# A nanobody at the tryptophan loop of a YdhG-like protein

A tryptophan on a surface loop marked this site on the YdhG-like domain-containing protein of *Aliicoccus persicus*. Its broad indole ring offered a nonpolar face to the binder, a 123-residue nanobody. Nothing was assayed: all structures and effects on binding were predicted by a model.

Target sequence: MDINEYLDGYSETQQAFVQEIFDWISEKYPQLKQEVKWNQPMYTHEGTYIIAFSLSKAHMSVSPEFKGMDVFKDKIEAAGYTHSKMLFRIKYTDKVDYDLLSEMIEFNIEDKAGYTKFWRG

Starting nanobody: QVQLQESGGGLVQAGGSLRLSCAASERTDSIYRMGWFRQAPGREREFLAQIFWEDGFTYYAESVKDRTTISRDNAKNTVYLEMNNLNADDTGIYFCAALVLIEDEGGPLEEYWGQGTQVTVSS

Structure prediction before any mutation:
């Protein structure tokens, strides 16, 4: 499944919200590859997972792996997002904290430099 | 090593239902999520459903969401798939998969697959 097929299953509001974020990532981080795995849009770098997204009815979940959650927990909470151990949630009505997303993406790119497995955890 | 064992496949009449189960070997504190995929003859393996182990949150492929339920039993390390109103297009090999977090010193997230169970839908 490609990303366009994935998005066709969601409402126009959900598609617009997510597409704005995906366009921003692709423009700012052209070195990342977009793909769909486990029905989850994700961005990879040199064969390794960087960040991924999952859509539900009320929110988008963001999955930067455990280490990303651990490093950025205080900033995730300060942005007002709920979270679990492995993901945090941005409601479609929330403001998207693009500075936080940038920090997570850049952290994972640097921390996973030379990493050979798809998942870090 | 995590091992996954699917059960519940077989021959089903069109319009009927399936209920599959998949038990993971004992490493309960390490499961991040489990899911179900299927592969029809001559086609790529397709995602059906997944469940995030910690919070129980579920995600479904759009094509099957109206008739499919994924659920879990944490005590048994077991994930279930229920699918109703089966038709011939549902024939294929159904695979269980798990993403398992190795938590010592930030160990890797590992992806494990079952051997698959055949489901055949007859008219």
């Amino acid at each position: 499944m490609d990303i366009n097929e994935y998005l066709d299953g969601y409402s126009e509001t959900q598609q617009a919200f997510v597409q704005e974020i995906f366009d921003w990532i692709s423009e700012k981080y052209p070195q990342l590859k977009q793909e769909v795995k486990w029905n989850q849009p994700m961005y990879t770098h040199e064969g390794t997972y960087i960040i991924a997204f999952s859509l539900s009815k009320a929110h988008m979940s963001v999955s930067p792996e455990f280490k990303g959650m651990d490093v950025f927990k205080d900033k995730i909470e300060a942005a007002g997002y709920t979270h679990s151990k492995m993901l945090f949630r941005i409601k479609y009505t929330d403001k998207v904290d693009y500075d936080l997303l940038s920090e997570m993406i850049e952290f994972n790119i640097e921390d996973k430099a030379g990493y050979t497995k798809f998942w870090r955890g | 090593q995590v091992q996954l064992q699917e059960s519940g496949g077989g021959l089903v009449q069109a319009g009927g239902s399936l209920r599959l189960s998949c038990a993971a070997s004992e490493r309960t504190d390490s499961i991040y999520r489990m899911g179900w995929f299927r592969q029809a003859p001559g086609r790529e393996r397709e995602f059906l459903a997944q469940i995030f182990w910690e919070d129980g949150f579920t995600y479904y492929a759009e094509s099957v969401k109206d008739r499919t339920t994924i659920s879990r039993d944490n005590a048994k390390n077991t994930v279930y798939l229920e699918m109703n109103n089966l038709n011939a297009d549902d024939t294929g090999i159904y695979f269980c998969a798990a993403l398992v977090l190795i938590e010592d010193e930030g160990g890797p997230l590992e992806e494990y697959w079952g051997q698959g169970t055949q489901v055949t839908v007859s008219s």

Numbering ran sequentially along each chain, without an antibody scheme. The target's loop tryptophan, Trp38, was initially surrounded by the nanobody's Arg33, Phe37, Phe47, Gln50, Ala97 and Leu99. CDR1 also reached the target's Met86, CDR2 its strand residues, including Leu87 and Arg89, and CDR3 its C-terminal loop around Trp119. Each candidate was made from, and compared with, the best design up to that point, called the parent sequence.

## Contacts across the CDRs

The first candidate combined methionine in place of Arg33, serine in place of Tyr59 and methionine in place of Leu109, and its predicted affinity improved over the starting sequence. Met33 kept the contact with the target's Trp38 but gave up arginine's hydrogen bond to Gln40. Tyr59 had rested on the target's Ser54 and Leu55 and hydrogen-bonded to Ser61, whereas Ser59 only grazed Asn39. Leu109 had met the target's Trp119 and Gly121; Met109 lay against Met86 and Trp119, its backbone hydrogen-bonded to that of Arg120.

Elsewhere, the nanobody's Ser30 gained a hydrogen bond to the target's Lys85, while its Glu110 lost a salt bridge to Lys117. Flexible, uncharged methionines plausibly suited the indole rings, but no single mutation could be credited. All three were carried forward.

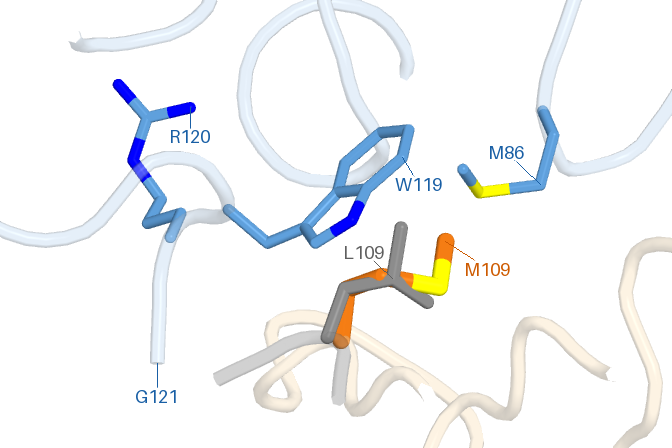
Methionine (orange) in place of Leu109 (gray), with the target's Met86, Trp119, Arg120 and Gly121 in blue. In every panel, a dashed line is a polar contact in that particular model; the text counts only contacts that most of the models share.

## CDR1 beside the target's Met86

The binder with phenylalanine in place of Tyr32 was expected to bind less avidly than the parent sequence. Tyrosine had leaned on the target's Met86, and the ring without its hydroxyl touched both Met86 and Leu87. These contacts did not explain the decline, and Tyr32 stayed.

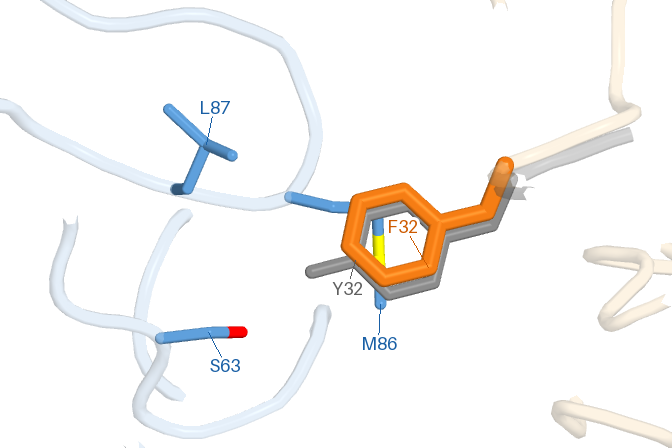
Phenylalanine in place of Tyr32, with the target's Ser63, Met86 and Leu87.

With glutamate in place of Tyr32, the modelled complex weakened. Glu32 left the target's Met86, touched Phe66 and formed a salt bridge with Lys85. The nanobody's Leu101 and Met109 also lost Met86, although its Phe52 picked up that contact. An exposed ion pair, competing with water, probably repaid too little for the lost aromatic cover, and the mutation was dropped.

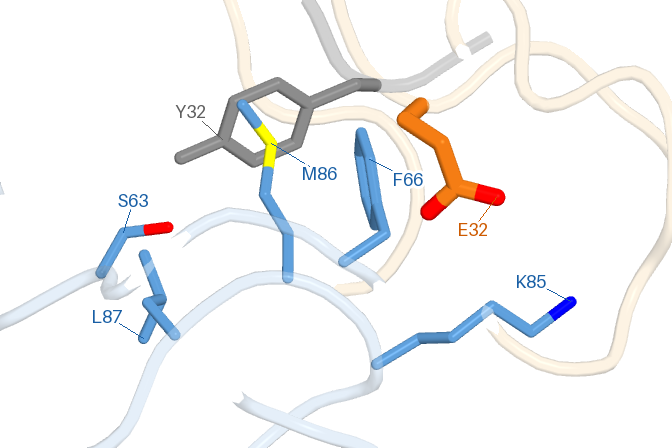
Glutamate in place of Tyr32, with the target's Phe66, Lys85 and Met86.

## Around the target's Trp38 and Asn39

With threonine in place of Ser59, predicted affinity stayed about level with the parent sequence. Serine's glancing contact with the target's Asn39 became a hydrogen bond, while the nanobody's Leu101 lost touch with the target's Met86. Either small hydroxyl side chain apparently served, and serine was kept.

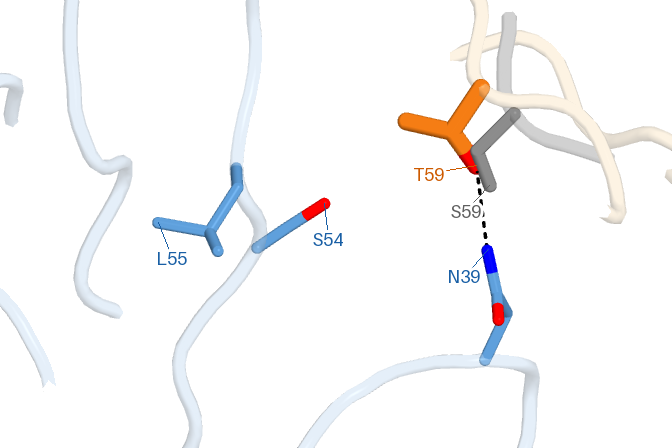
Threonine in place of Ser59, with the target's Asn39, Ser54 and Leu55.

The candidate with isoleucine in place of Leu99 was predicted to bind more avidly than the parent sequence. Both isomers lay against the target's Trp38 and Trp119, so the visible gains came nearby. The nanobody's Gln50 settled against the target's Trp38 and hydrogen-bonded to Gln40, which the nanobody's Phe52 now also reached. Isoleucine branches closer to the backbone, and that shape may have seated the neighboring residues better. This became the parent sequence.

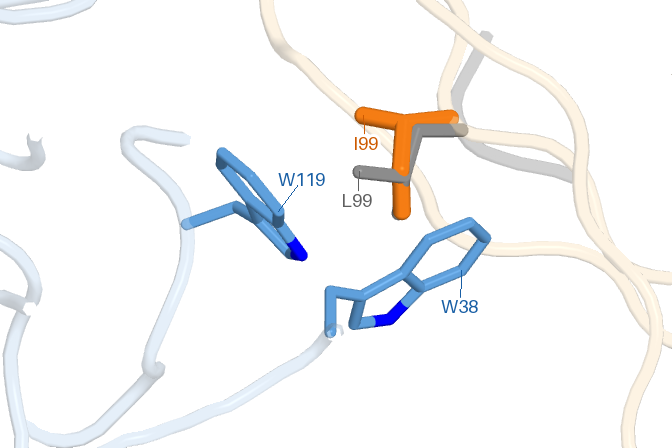
Isoleucine in place of Leu99, with the target's Trp38 and Trp119.

## CDR1 and the target's Lys85–Met86 loop

Glycine in place of Ser30 left the computed complex about as stable as before. Serine had hydrogen-bonded to the target's Lys85, whereas glycine made no lasting contact. That bond seemed to be worth little, as is common where water can take over. Ser30 remained.

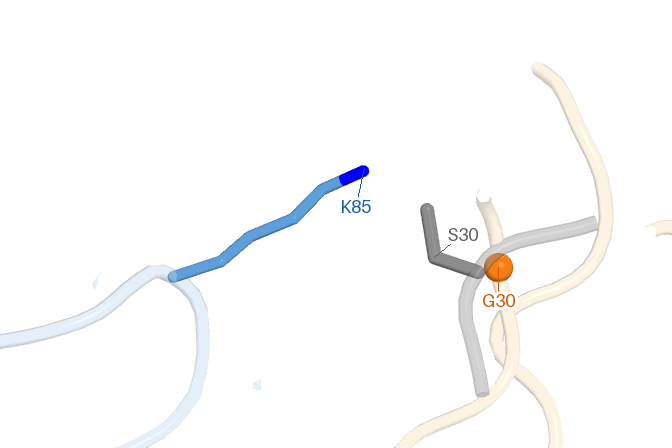
Glycine in place of Ser30, with the target's Lys85.

Phenylalanine in place of Tyr32 was tried again, now alongside Ile99, and predicted affinity rose above that of the parent sequence. The ring met the target's Met86 as tyrosine had. The nanobody's Asp55 gained a hydrogen bond to the target's Ser84 and a contact with Leu87, while the nanobody's Gln50 lost its hydrogen bond to the target's Trp38 backbone.

Only position 99 distinguished this background from the earlier one, which suggested that the two positions were coupled: removing the hydroxyl may have paid off only with the seating that isoleucine gave. Phe32 was carried forward.

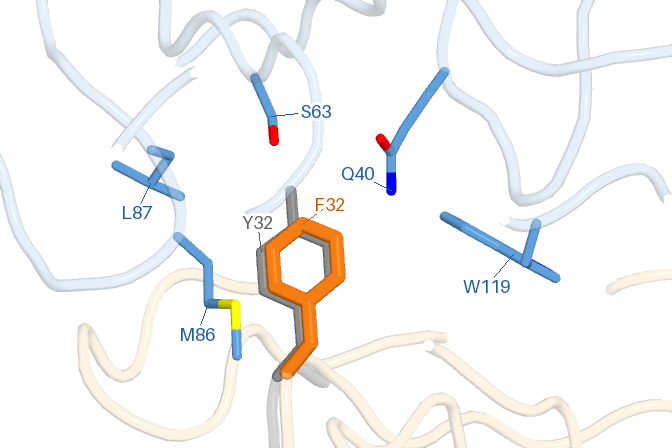
Phenylalanine in place of Tyr32, with the target's Gln40, Met86, Leu87 and Trp119.

## CDR2 and the target's strands

The binder with glycine in place of Asp55 was expected to hold the target less tightly than the parent sequence. Aspartate had formed a salt bridge with the target's Arg89, hydrogen-bonded to Ser84 and touched Leu87. Glycine did none of this. A short carboxylate held between a guanidinium and a hydroxyl appeared to be a useful anchor, and Asp55 was retained.

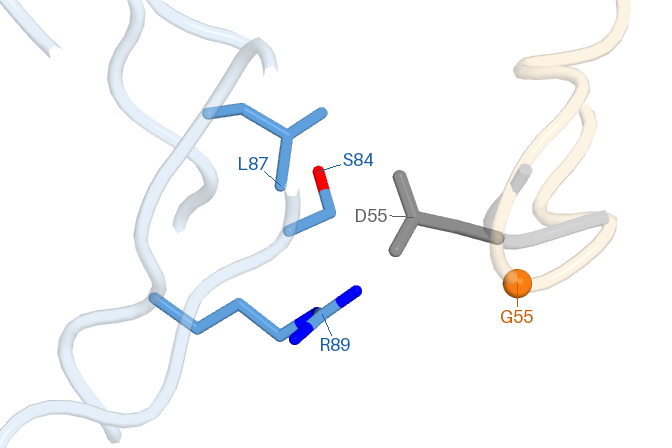
Glycine in place of Asp55, with the target's Ser84, Leu87 and Arg89.

Owing to glutamine in place of Ser30, tryptophan in place of Asp55 and tyrosine in place of Ser59 together, the predicted complex weakened severely. The model found no reliable binding arrangement, so new contacts could not be read. The old residues had engaged the target's Lys85, its Ser84–Leu87–Arg89 patch and, lightly, its Trp38 and Asn39, respectively. Given the glycine result, losing the carboxylate was a likely contributor, and added bulk may have compounded it. None of the mutations was isolated, and all were discarded.

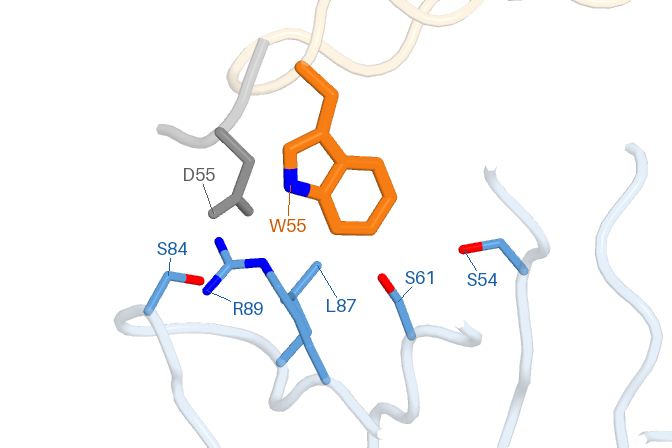
Tryptophan in place of Asp55, with the target's Ser84, Leu87 and Arg89.

## Side chains facing the target's Trp38 and Met86

With isoleucine in place of Ala97, predicted affinity fell far below that of the parent sequence. Alanine's methyl group had sat directly against the target's Trp38, and the mutant could not be placed on the target with any certainty. The larger side chain probably took up room that the indole needed. Ala97 stayed.

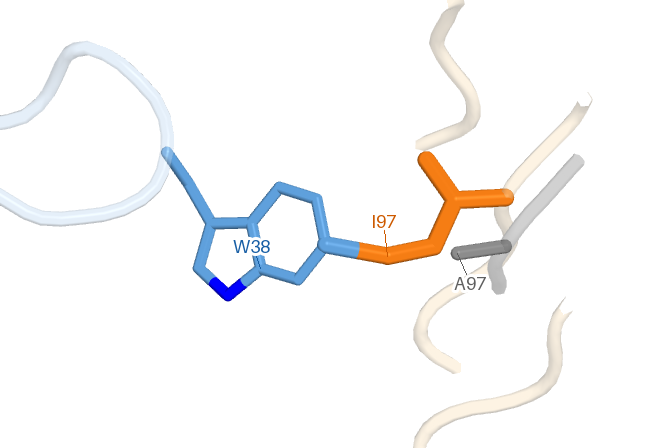
Isoleucine in place of Ala97, with the target's Trp38.

The binder with leucine in place of Phe32 was expected to bind far less avidly than the parent sequence. Leucine still touched the target's Met86, and the nanobody's Gln50 regained its hydrogen bond to the target's Trp38 backbone. However, the nanobody's Ser30, Met33 and Phe52 lost their links to the target's Lys85, Trp119 and Gln40, respectively. Hydrophobicity alone seemed insufficient; a flat ring may have both suited methionine's sulfur and braced the surrounding residues. Phe32 was kept.

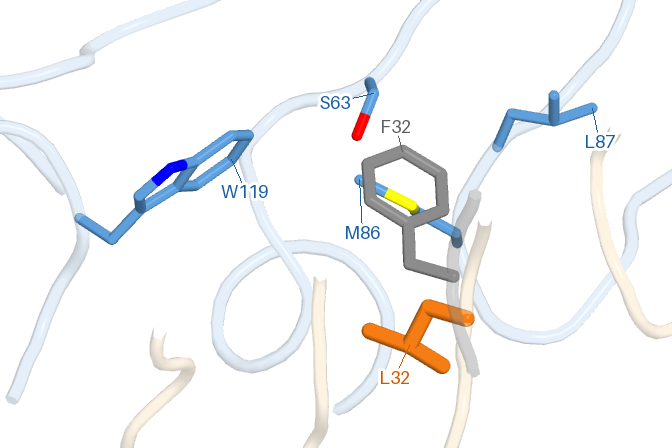
Leucine in place of Phe32, with the target's Met86, Leu87 and Trp119.

With serine in place of Ala98, the modelled complex held much as before. Both residues merely brushed the target's Trp38, so the added hydroxyl presumably had little to gain or disturb. The parent sequence was unchanged.

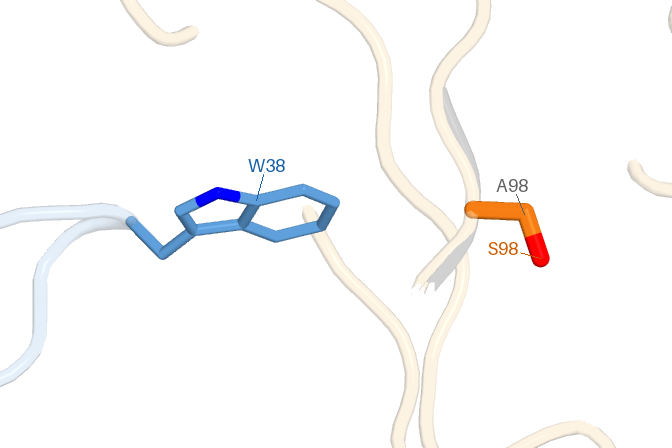
Serine in place of Ala98, with the target's Trp38.

## The middle of CDR3

Arginine in place of Glu105 left predicted affinity roughly at the level of the parent sequence. Neither side chain made persistent contact with the target, which probably explained why reversing the charge mattered so little. The mutation was not adopted.

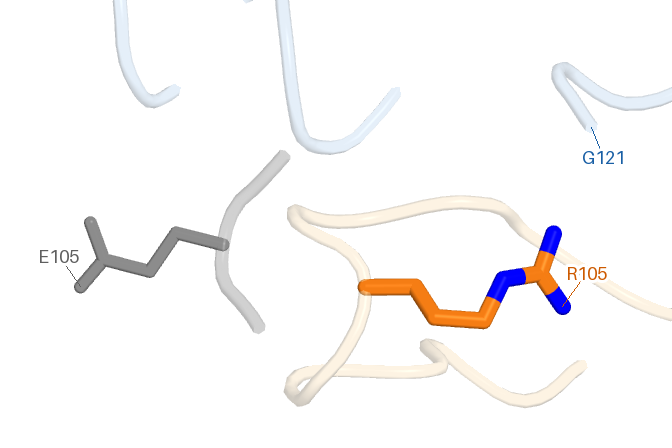
Arginine in place of Glu105, with the old binder laid onto the new pose and the target's Gly121 drawn.

The binder with isoleucine in place of Glu105 was expected to bind about as avidly as the parent sequence. Unlike glutamate, isoleucine reached the target's Asp70, but a hydrocarbon is a poor partner for a carboxylate and apparently added little. Glu105 remained.

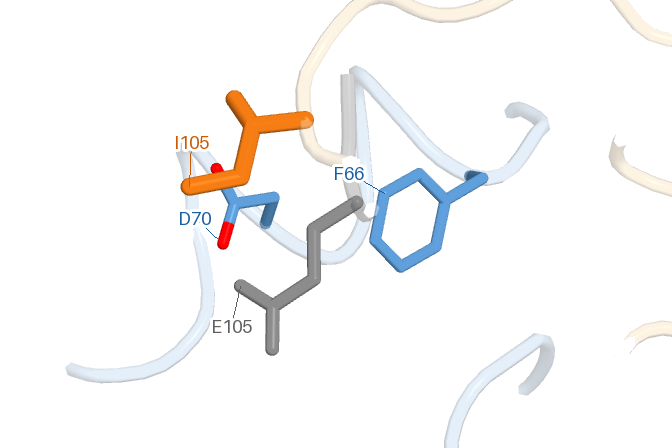
Isoleucine in place of Glu105, with the target's Phe66 and Asp70.

## CDR1 and CDR3 along the target's loops

Owing to asparagine in place of Ser30, the predicted complex strengthened. Serine had both rested against and hydrogen-bonded to the target's Lys85, and asparagine kept only the hydrogen bond. The nanobody's Asp104 gained contact with the target's Phe66, while its Met109 left the target's Met86. Since glycine had dispensed with the bond at no evident cost, the benefit may have come from a small shift of the loops, though the contacts did not settle this. Asn30 joined the parent sequence.

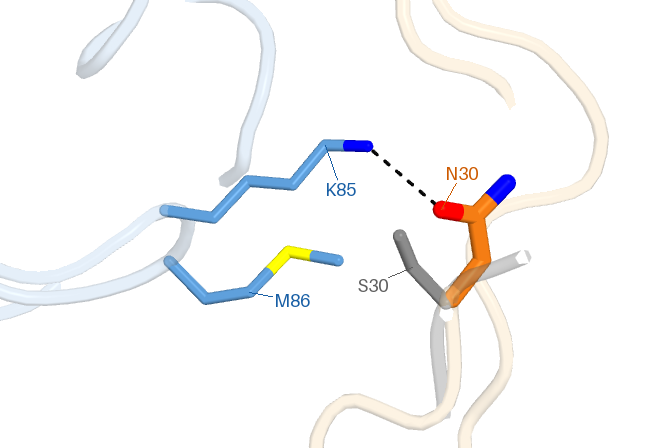
Asparagine in place of Ser30, with the target's Lys85 and Met86.

With tyrosine in place of Asn30, methionine in place of Ile99 and lysine in place of Met109, predicted affinity dropped far below that of the parent sequence. No trustworthy arrangement of the complex emerged. Asn30 had bonded to the target's Lys85, Ile99 had spanned its Trp38 and Trp119, and Met109 had lain on its Trp119 with a backbone hydrogen bond to Arg120. A charge in that nonpolar cluster, a changed shape between the indoles or bulk in CDR1 could each have been responsible. All three mutations were set aside.

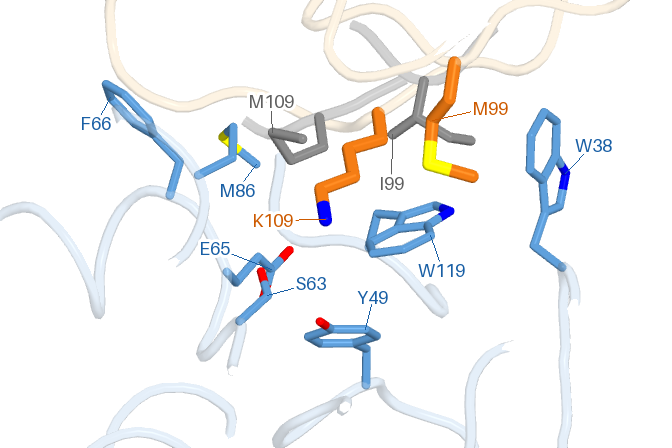
Lysine in place of Met109 and methionine in place of Ile99, with the target's Trp38, Met86 and Trp119.

## The assembled interface

The best design overall carried Asn30, Phe32, Met33, Ser59, Ile99 and Met109. It was predicted to bind far better than the starting nanobody, through a confidently modelled interface.

Final nanobody: QVQLQESGGGLVQAGGSLRLSCAASERTDNIFMMGWFRQAPGREREFLAQIFWEDGFTSYAESVKDRTTISRDNAKNTVYLEMNNLNADDTGIYFCAAIVLIEDEGGPMEEYWGQGTQVTVSS

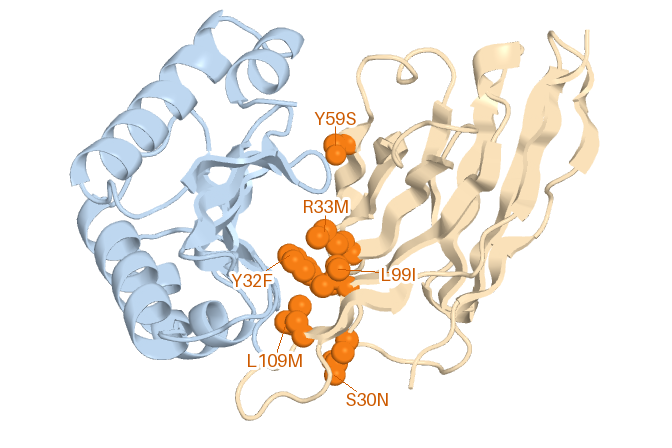
The final complex, with the target in pale blue, the nanobody in pale orange and side chains that differ from the start as orange spheres.

## What the target wants from a binder

The predictions favored a fitted, largely nonpolar cradle for the target's Trp38, built from the nanobody's Met33, Phe37, Phe47, Gln50, Ala97 and Ile99. Alanine was preferred to isoleucine at binder position 97, and isoleucine to leucine at 99. The binder's Phe32, Met33, Ile99 and Met109 also covered the target's Trp119, although the methionines were never assessed singly. Against the target's Met86, an aromatic ring was favored at binder position 32, with phenylalanine surpassing tyrosine only once Ile99 was present.

Among polar contacts, the predictions favored aspartate at binder position 55, facing the target's Arg89 and Ser84, and asparagine at 30, beside its Lys85. Serine and threonine served about equally at binder position 59, near the target's Asn39, while positions 98 and 105 tolerated the substitutions tried. The changes to avoid, by these predictions, were added bulk at 97, leucine or glutamate at 32, and loss of the carboxylate at 55.